The binder covers a largely nonpolar surface of a thioredoxin family protein from Bacteroidota, where tryptophans, prolines and a few charged side chains are spread over helices, loops and a strand. It is an antibody Fv, with VH and VL each numbered sequentially along the chain shown. All structures and binding changes here come from computer prediction, and none was measured in the lab.

Target: MGDKTEPLLLLDFQATWCEPCKWSEPVMEQVLRHFGDRIVLEKIDIDKFPERAREFHVLSVPTFVLLRDGKEIWRYRGFDSAPAMIRMMEPLLSV

Starting design: VH: QVQLVQSGAELKKPGASVKLSCKASGYTFTDYGISWVKQATGQGLEWIGEIALYIDETYYNEKFKGRATLTADKSTSTAYMELRSLRSEDSAVYFCARSAVPGVPDIWGTGTTVTVSS VL: DIQMTQSPSSLSASVGDRVTITCKASDHIYEYLAWYQQKPGQAPRLLISGASTLHTGVPSRFSGSGTGKDYTLTISSLQPEDFATYYCQQNFKRPLTFGGGTKVEIK

Residues marked VH or VL belong to the binder. Each step mutates the best design so far, called the current lead, and is judged against it.

## Step 1: VL N91S

Problem: Would VL N91S be expected to help or hurt the interaction with the target?

Solution: Hurt, the prediction says. VL N91, in CDR-L3, only grazes target P20 and W23, and serine does the same. The contacts do not explain the decline, though the asparagine may help shape its loop. The starting design remains the lead.

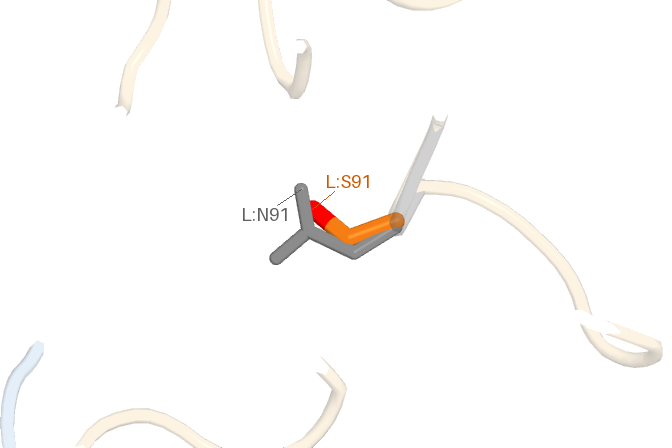
VL N91S is shown with no target residue near enough to draw; in the close-ups, old side chains are gray, new ones orange and target residues blue. Dashes in these pictures mark polar contacts in a single prediction; the text goes by what most predictions agree on, which may be fewer bonds.

## Step 2: VH I55Y + VH A100D + VL F92M

Problem: Is predicted binding better after VH I55Y + VH A100D + VL F92M, or not?

Solution: Not. It is far worse. In the lead, VH I55 in CDR-H2 rests on target P26, VL F92 in CDR-L3 lies against target P20, and VH A100 in CDR-H3 has no lasting contact. The variant cannot be placed reliably on the target, so its contacts are unknown. Losing a flat ring against proline or adding a charge to CDR-H3 could each be costly, but the effects cannot be separated. None is kept.

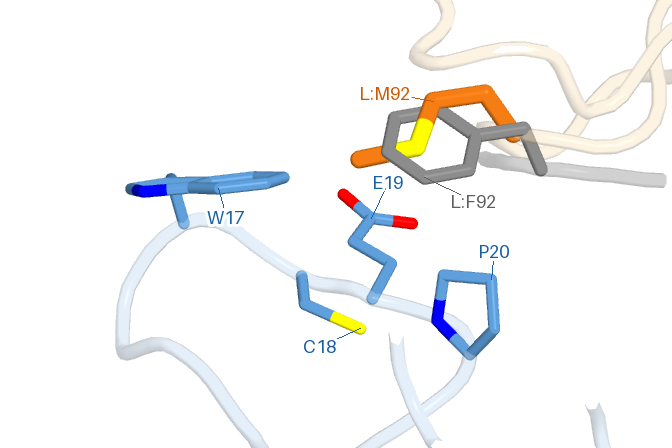
VL F92M is shown with target W17, C18, E19 and P20.

## Step 3: VH D31Y + VL G50N + VL F92Y

Problem: Is VH D31Y + VL G50N + VL F92Y predicted to be affinity-enhancing, affinity-reducing or neutral?

Solution: Affinity-reducing, as modelled. VH Y31 in CDR-H1 meets target P83, as the aspartate did. VL Y92 stays on target P20 and adds a hydrogen bond to the backbone of target W17. In CDR-L2, VL G50 brushed target R77, whereas asparagine finds no stable partner. These contacts identify no culprit, but they show that an extra hydrogen bond does not guarantee a better design. The lead stands.

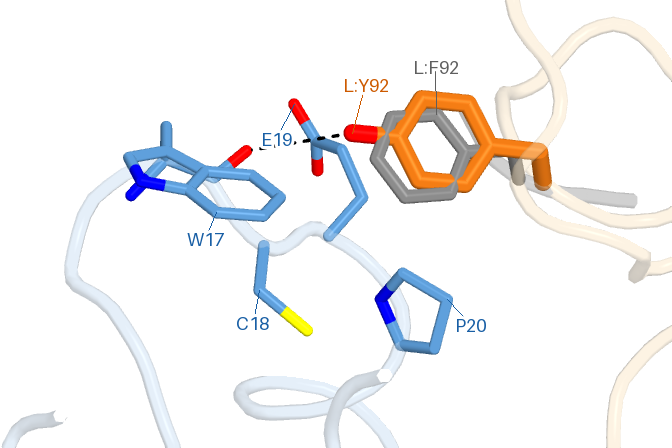
VL F92Y is shown with target W17, C18, E19 and P20.

## Step 4: VL Y30R + VL E31S

Problem: If you tried VL Y30R + VL E31S, what outcome for binding would you anticipate?

Solution: A large predicted decline. In CDR-L1, VL Y30 lies against target W17 and VL E31 forms a salt bridge with target R77. The mutations remove an aromatic ring and an acid while adding a positive charge, and the model no longer settles on a bound arrangement. Either loss could be responsible. Both mutations are dropped.

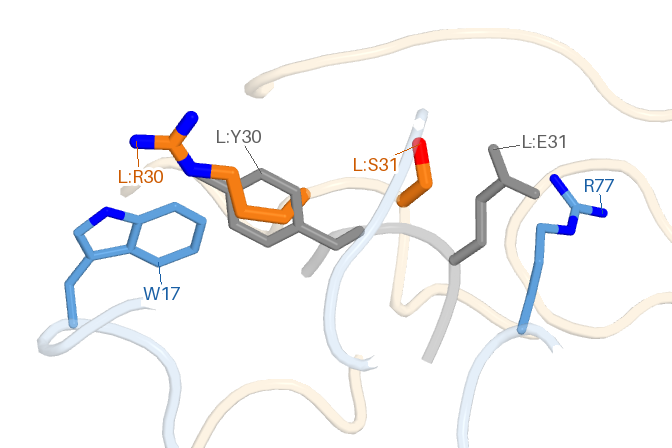
VL Y30R + VL E31S is shown with target W17 and R77.

## Step 5: VH I55Y + VH E57Q

Problem: How does VH I55Y + VH E57Q affect the computed favourability of binding?

Solution: The computed favourability falls sharply. VH I55 touches target P26, while its CDR-H2 neighbour VH E57 makes no consistent contact. The variant's placement is too uncertain to reveal what tyrosine and glutamine do. VH I55Y has appeared in two poor variants, but never alone, so it cannot be assigned the blame. The lead is unchanged.

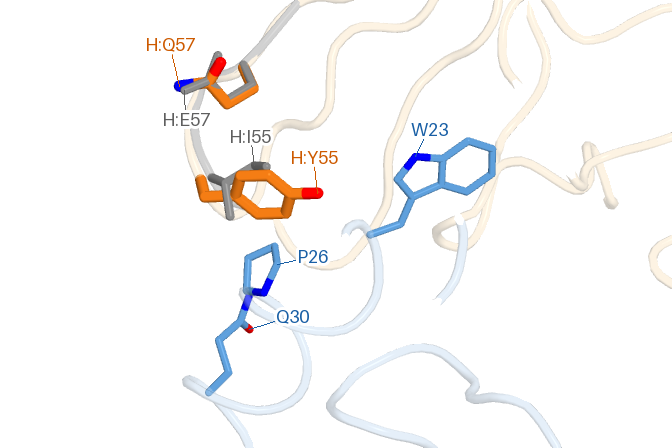
VH I55Y + VH E57Q is shown laid onto the earlier design's pose, with target W23, P26 and Q30.

## Step 6: VL G50Y + VL S52N

Problem: Is VL G50Y + VL S52N predicted to be a poorer binder than the current lead?

Solution: No, it is a better predicted binder. VL G50 hardly reached target R77, and VL S52 had no regular partner. Now VL Y50 lies against R77, forms a backbone hydrogen bond with it and also hydrogen-bonds to target S60. VL N52 adds its own hydrogen bond to R77.

Arginine offers a broad surface for a ring and donors for an amide oxygen, which probably explains why this CDR-L2 pair suits it. Both mutations enter the lead and share the credit.

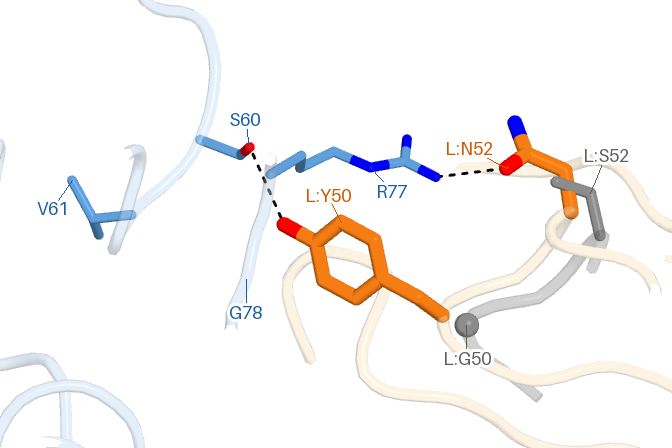
VL G50Y + VL S52N is shown with target S60, V61, R77 and G78.

## Step 7: VH I55Y + VH A100G + VL L96V

Problem: Should VH I55Y + VH A100G + VL L96V help or hurt the modelled interaction?

Solution: Help, according to the model. VH Y55 takes over the isoleucine's contact with target P26, and neighbouring VH Y54 gains one with target Q30. VH A100, which in the current lead has a backbone-to-backbone hydrogen bond with target S81, becomes a glycine that only skims target D80 and S81. In CDR-L3, valine gives up the faint contact of VL L96 with target W23.

The mutated sites lose more contact than they gain, so perhaps the smaller residues let the loops settle differently. All three are carried forward.

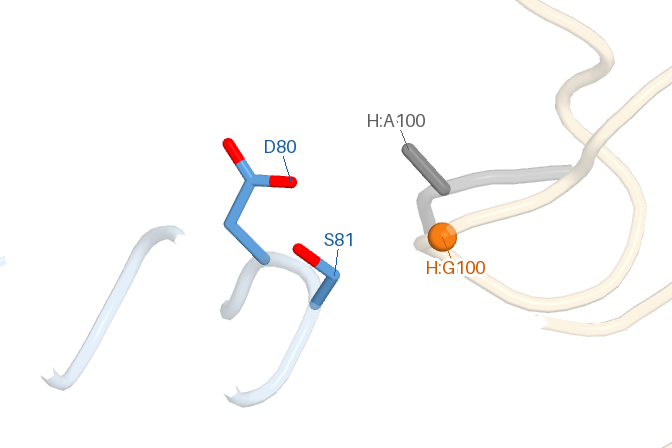
VH A100G is shown with target D80 and S81.

## Step 8: VH Y32N + VL Y32I

Problem: Is binding expected to be better after VH Y32N + VL Y32I, or not?

Solution: Not. The prediction is much worse. In the lead, VH Y32 in CDR-H1 covers target S81 and P83. VL Y32 in CDR-L1 sits against target P20 and hydrogen-bonds to the backbone of target V61. With both rings gone, no dependable complex emerges. Asparagine and isoleucine probably match these proline surfaces less well, though the cost of each is unknown. Both tyrosines stay.

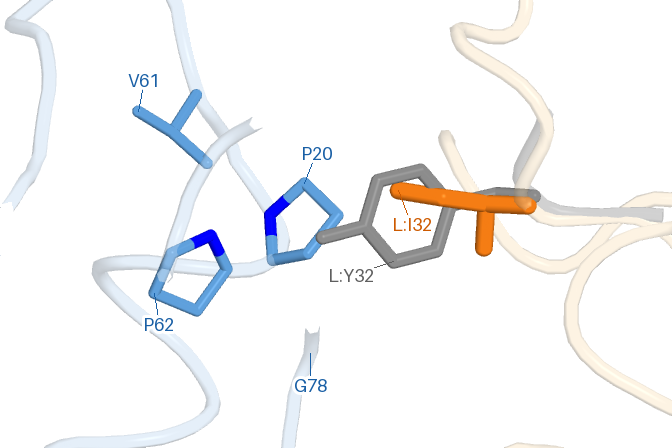
VL Y32I is shown laid onto the earlier design's pose, with target P20, V61, P62 and G78.

## Step 9: VL N91L

Problem: Would you class VL N91L as enhancing, reducing or neutral for predicted affinity?

Solution: Strongly affinity-reducing in the prediction. VL N91 still has only marginal contact with target P20 and W23, yet with leucine the binder's position becomes uncertain. Since both a smaller polar residue and a similarly sized nonpolar one fare badly, the amide may support the structure of the binding loops. Asparagine is retained.

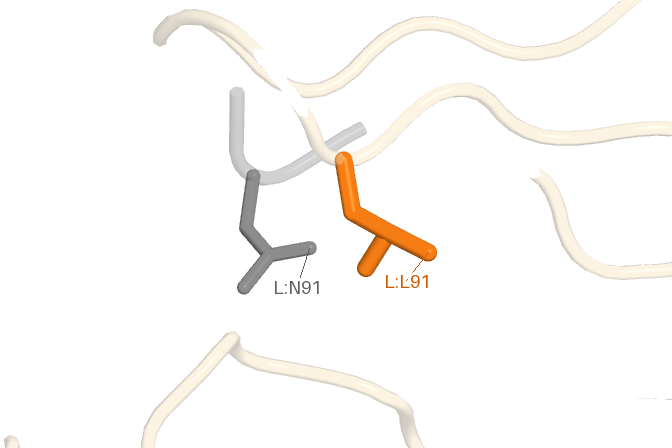
VL N91L is shown with no target residue close enough to draw.

## Step 10: VL Y32F

Problem: What outcome for binding would you anticipate from VL Y32F?

Solution: A predicted improvement. Removing the hydroxyl ends this residue's hydrogen bond to the backbone of target V61, but the ring keeps target P20 and now reaches target P62 too. Meanwhile VL Y50 picks up a hydrogen bond to the V61 backbone.

A plain aromatic ring seems to fit better between the prolines, with a neighbour satisfying the polar group it leaves behind. VL F32 joins the lead.

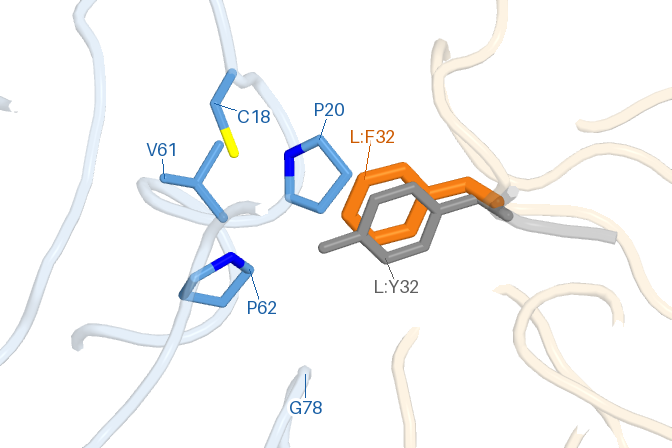
VL Y32F is shown with target C18, P20, V61, P62 and G78.

## Step 11: VH Y32S + VL K93G

Problem: What does VH Y32S + VL K93G do to the modelled favourability of binding?

Solution: Modelled favourability drops steeply, and no trustworthy bound position is found. Serine is probably too small to replace VH Y32 over target S81 and P83. VL K93 only brushes target E19 and W23 in the lead, but glycine there could also loosen CDR-L3. Neither mutation is kept.

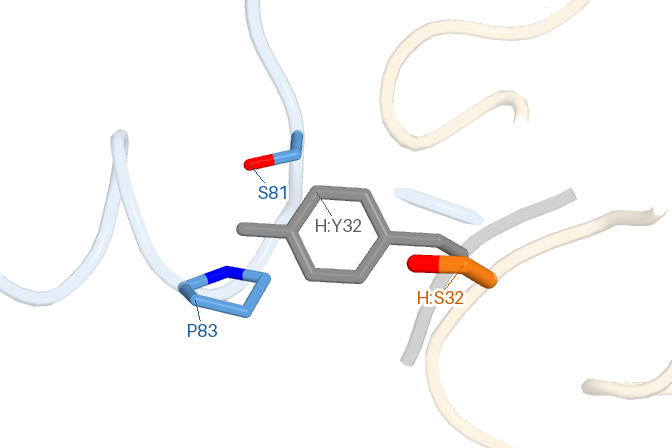
VH Y32S is shown with target S81 and P83.

## Step 12: VL H55Q

Problem: Is VL H55Q expected to bind more poorly than the current lead?

Solution: No, it is predicted to bind about equally well. Neither histidine nor glutamine at this CDR-L2 position keeps in touch with the target, which fits the lack of effect. The lead keeps histidine.

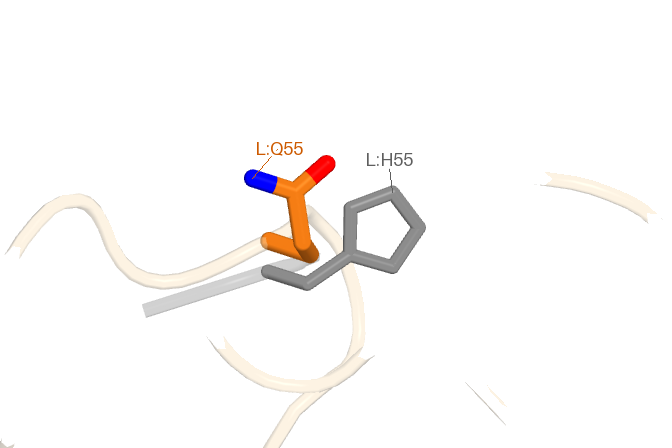
VL H55Q is shown with no target residue within drawing range.

## Step 13: VH D31Q + VL E31D + VL H55Q

Problem: Would VH D31Q + VL E31D + VL H55Q help or hurt the predicted interaction?

Solution: Help, by the computed comparison. VH Q31 keeps the contact with target P83 while shedding a charge, and VL D31 preserves the salt bridge to target R77 with a shorter side chain. VL Q55 remains out of contact. Elsewhere, VH P102 gains target V27 and VL F32 gains target C18, suggesting a snugger fit.

Because VL H55Q was neutral alone, the benefit likely comes from one or both of the other mutations. All three pass into the lead.

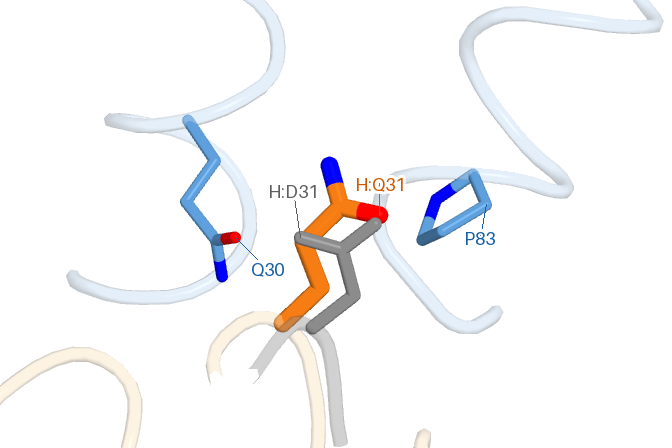
VH D31Q is shown with target Q30 and P83.

## Step 14: VH Y32L + VH V101P + VL T53N

Problem: Is computed binding better after VH Y32L + VH V101P + VL T53N, or not?

Solution: Not. It comes out far worse. VH L32 holds on to target S81 but loses P83. VH P101 in CDR-H3 touches target F79 and D80 as valine did, and VL N53 in CDR-L2 grazes target Y76 as threonine did. VL K93 gains target E19, but VH Y54 loses target V27 and VL F32 loses target C18.

Every variant lacking VH Y32 has fared badly, which suggests its ring matters, although it was never changed alone. Proline may also distort CDR-H3. The lead stands.

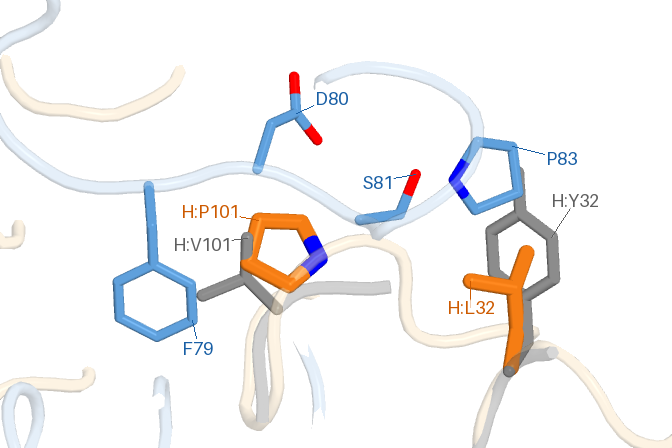
VH V101P + VH Y32L is shown with target F79, D80, S81 and P83.

## Step 15: VH Y55I

Problem: Is the reversal VH Y55I predicted to be affinity-enhancing, affinity-reducing or neutral?

Solution: Neutral, as predicted. Isoleucine and tyrosine both rest on target P26, so either bulky side chain appears adequate. This hints that the outcomes of steps 2, 5 and 7 owed more to the accompanying mutations, though the background has since changed. Tyrosine stays.

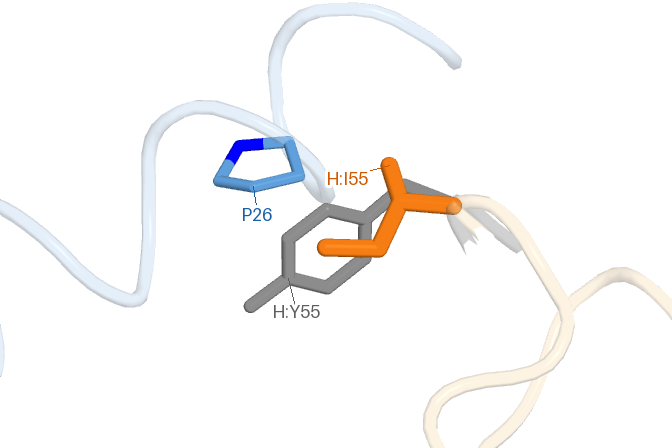
VH Y55I is shown with target P26.

## Step 16: VL D31G

Problem: If you tried VL D31G, what would you expect for binding?

Solution: A predicted decline. VL D31 pairs with target R77, whereas glycine makes no lasting contact. Losing the salt bridge is the likely cause, consistent with glutamate and aspartate both working here and with the poor result of the serine variant in step 4. Aspartate is kept.

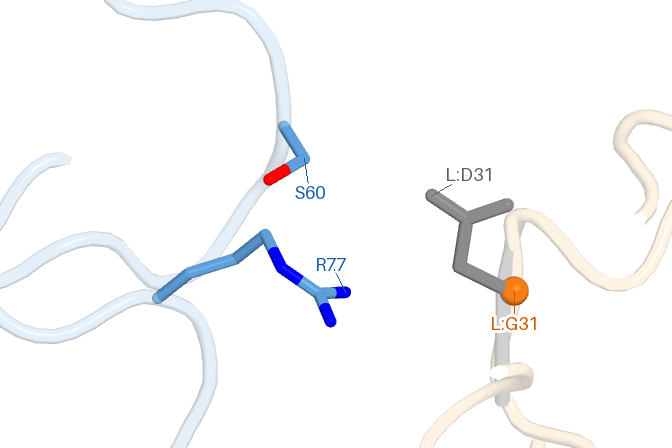
VL D31G is shown with target S60 and R77.

## The overall best design

The lead from step 13 is the best design, with a confidently modelled interface and far better predicted binding than the start. It carries VH D31Q + VH I55Y + VH A100G and VL E31D + VL Y32F + VL G50Y + VL S52N + VL H55Q + VL L96V.

Final design: VH: QVQLVQSGAELKKPGASVKLSCKASGYTFTQYGISWVKQATGQGLEWIGEIALYYDETYYNEKFKGRATLTADKSTSTAYMELRSLRSEDSAVYFCARSGVPGVPDIWGTGTTVTVSS VL: DIQMTQSPSSLSASVGDRVTITCKASDHIYDFLAWYQQKPGQAPRLLISYANTLQTGVPSRFSGSGTGKDYTLTISSLQPEDFATYYCQQNFKRPVTFGGGTKVEIK

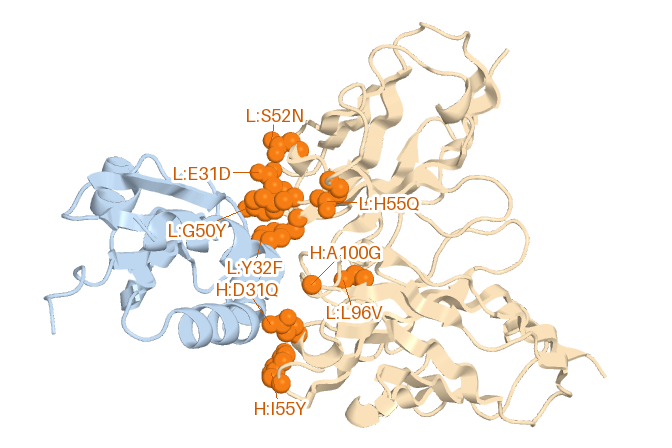
The whole final complex is shown with the target pale blue, the binder pale orange and side chains that differ from the start as orange spheres.

## What this target wants

The predictions favor surrounding target R77 with an acid at VL 31, a tyrosine at VL 50 and an amide at VL 52. They also favor rings against the target's prolines, most clearly phenylalanine at VL 32, beside target C18, P20 and P62. Less directly, they support keeping VH Y32 on target S81 and P83, VL F92 on target P20 and VL Y30 on target W17.

In the modelled complex, VH V101 and VH P102 cover target F79, VL R94 meets target W23, and VH Y54 spans target P26, V27 and Q30, though none was mutated alone. VH 55 accepts isoleucine or tyrosine against target P26, and VL 55 accepts histidine or glutamine.

The predictions argue against removing the acid at VL 31, trading the ring at VH 32 or VL 32 for a smaller nonaromatic side chain, and replacing VL N91, however little it seems to touch the target.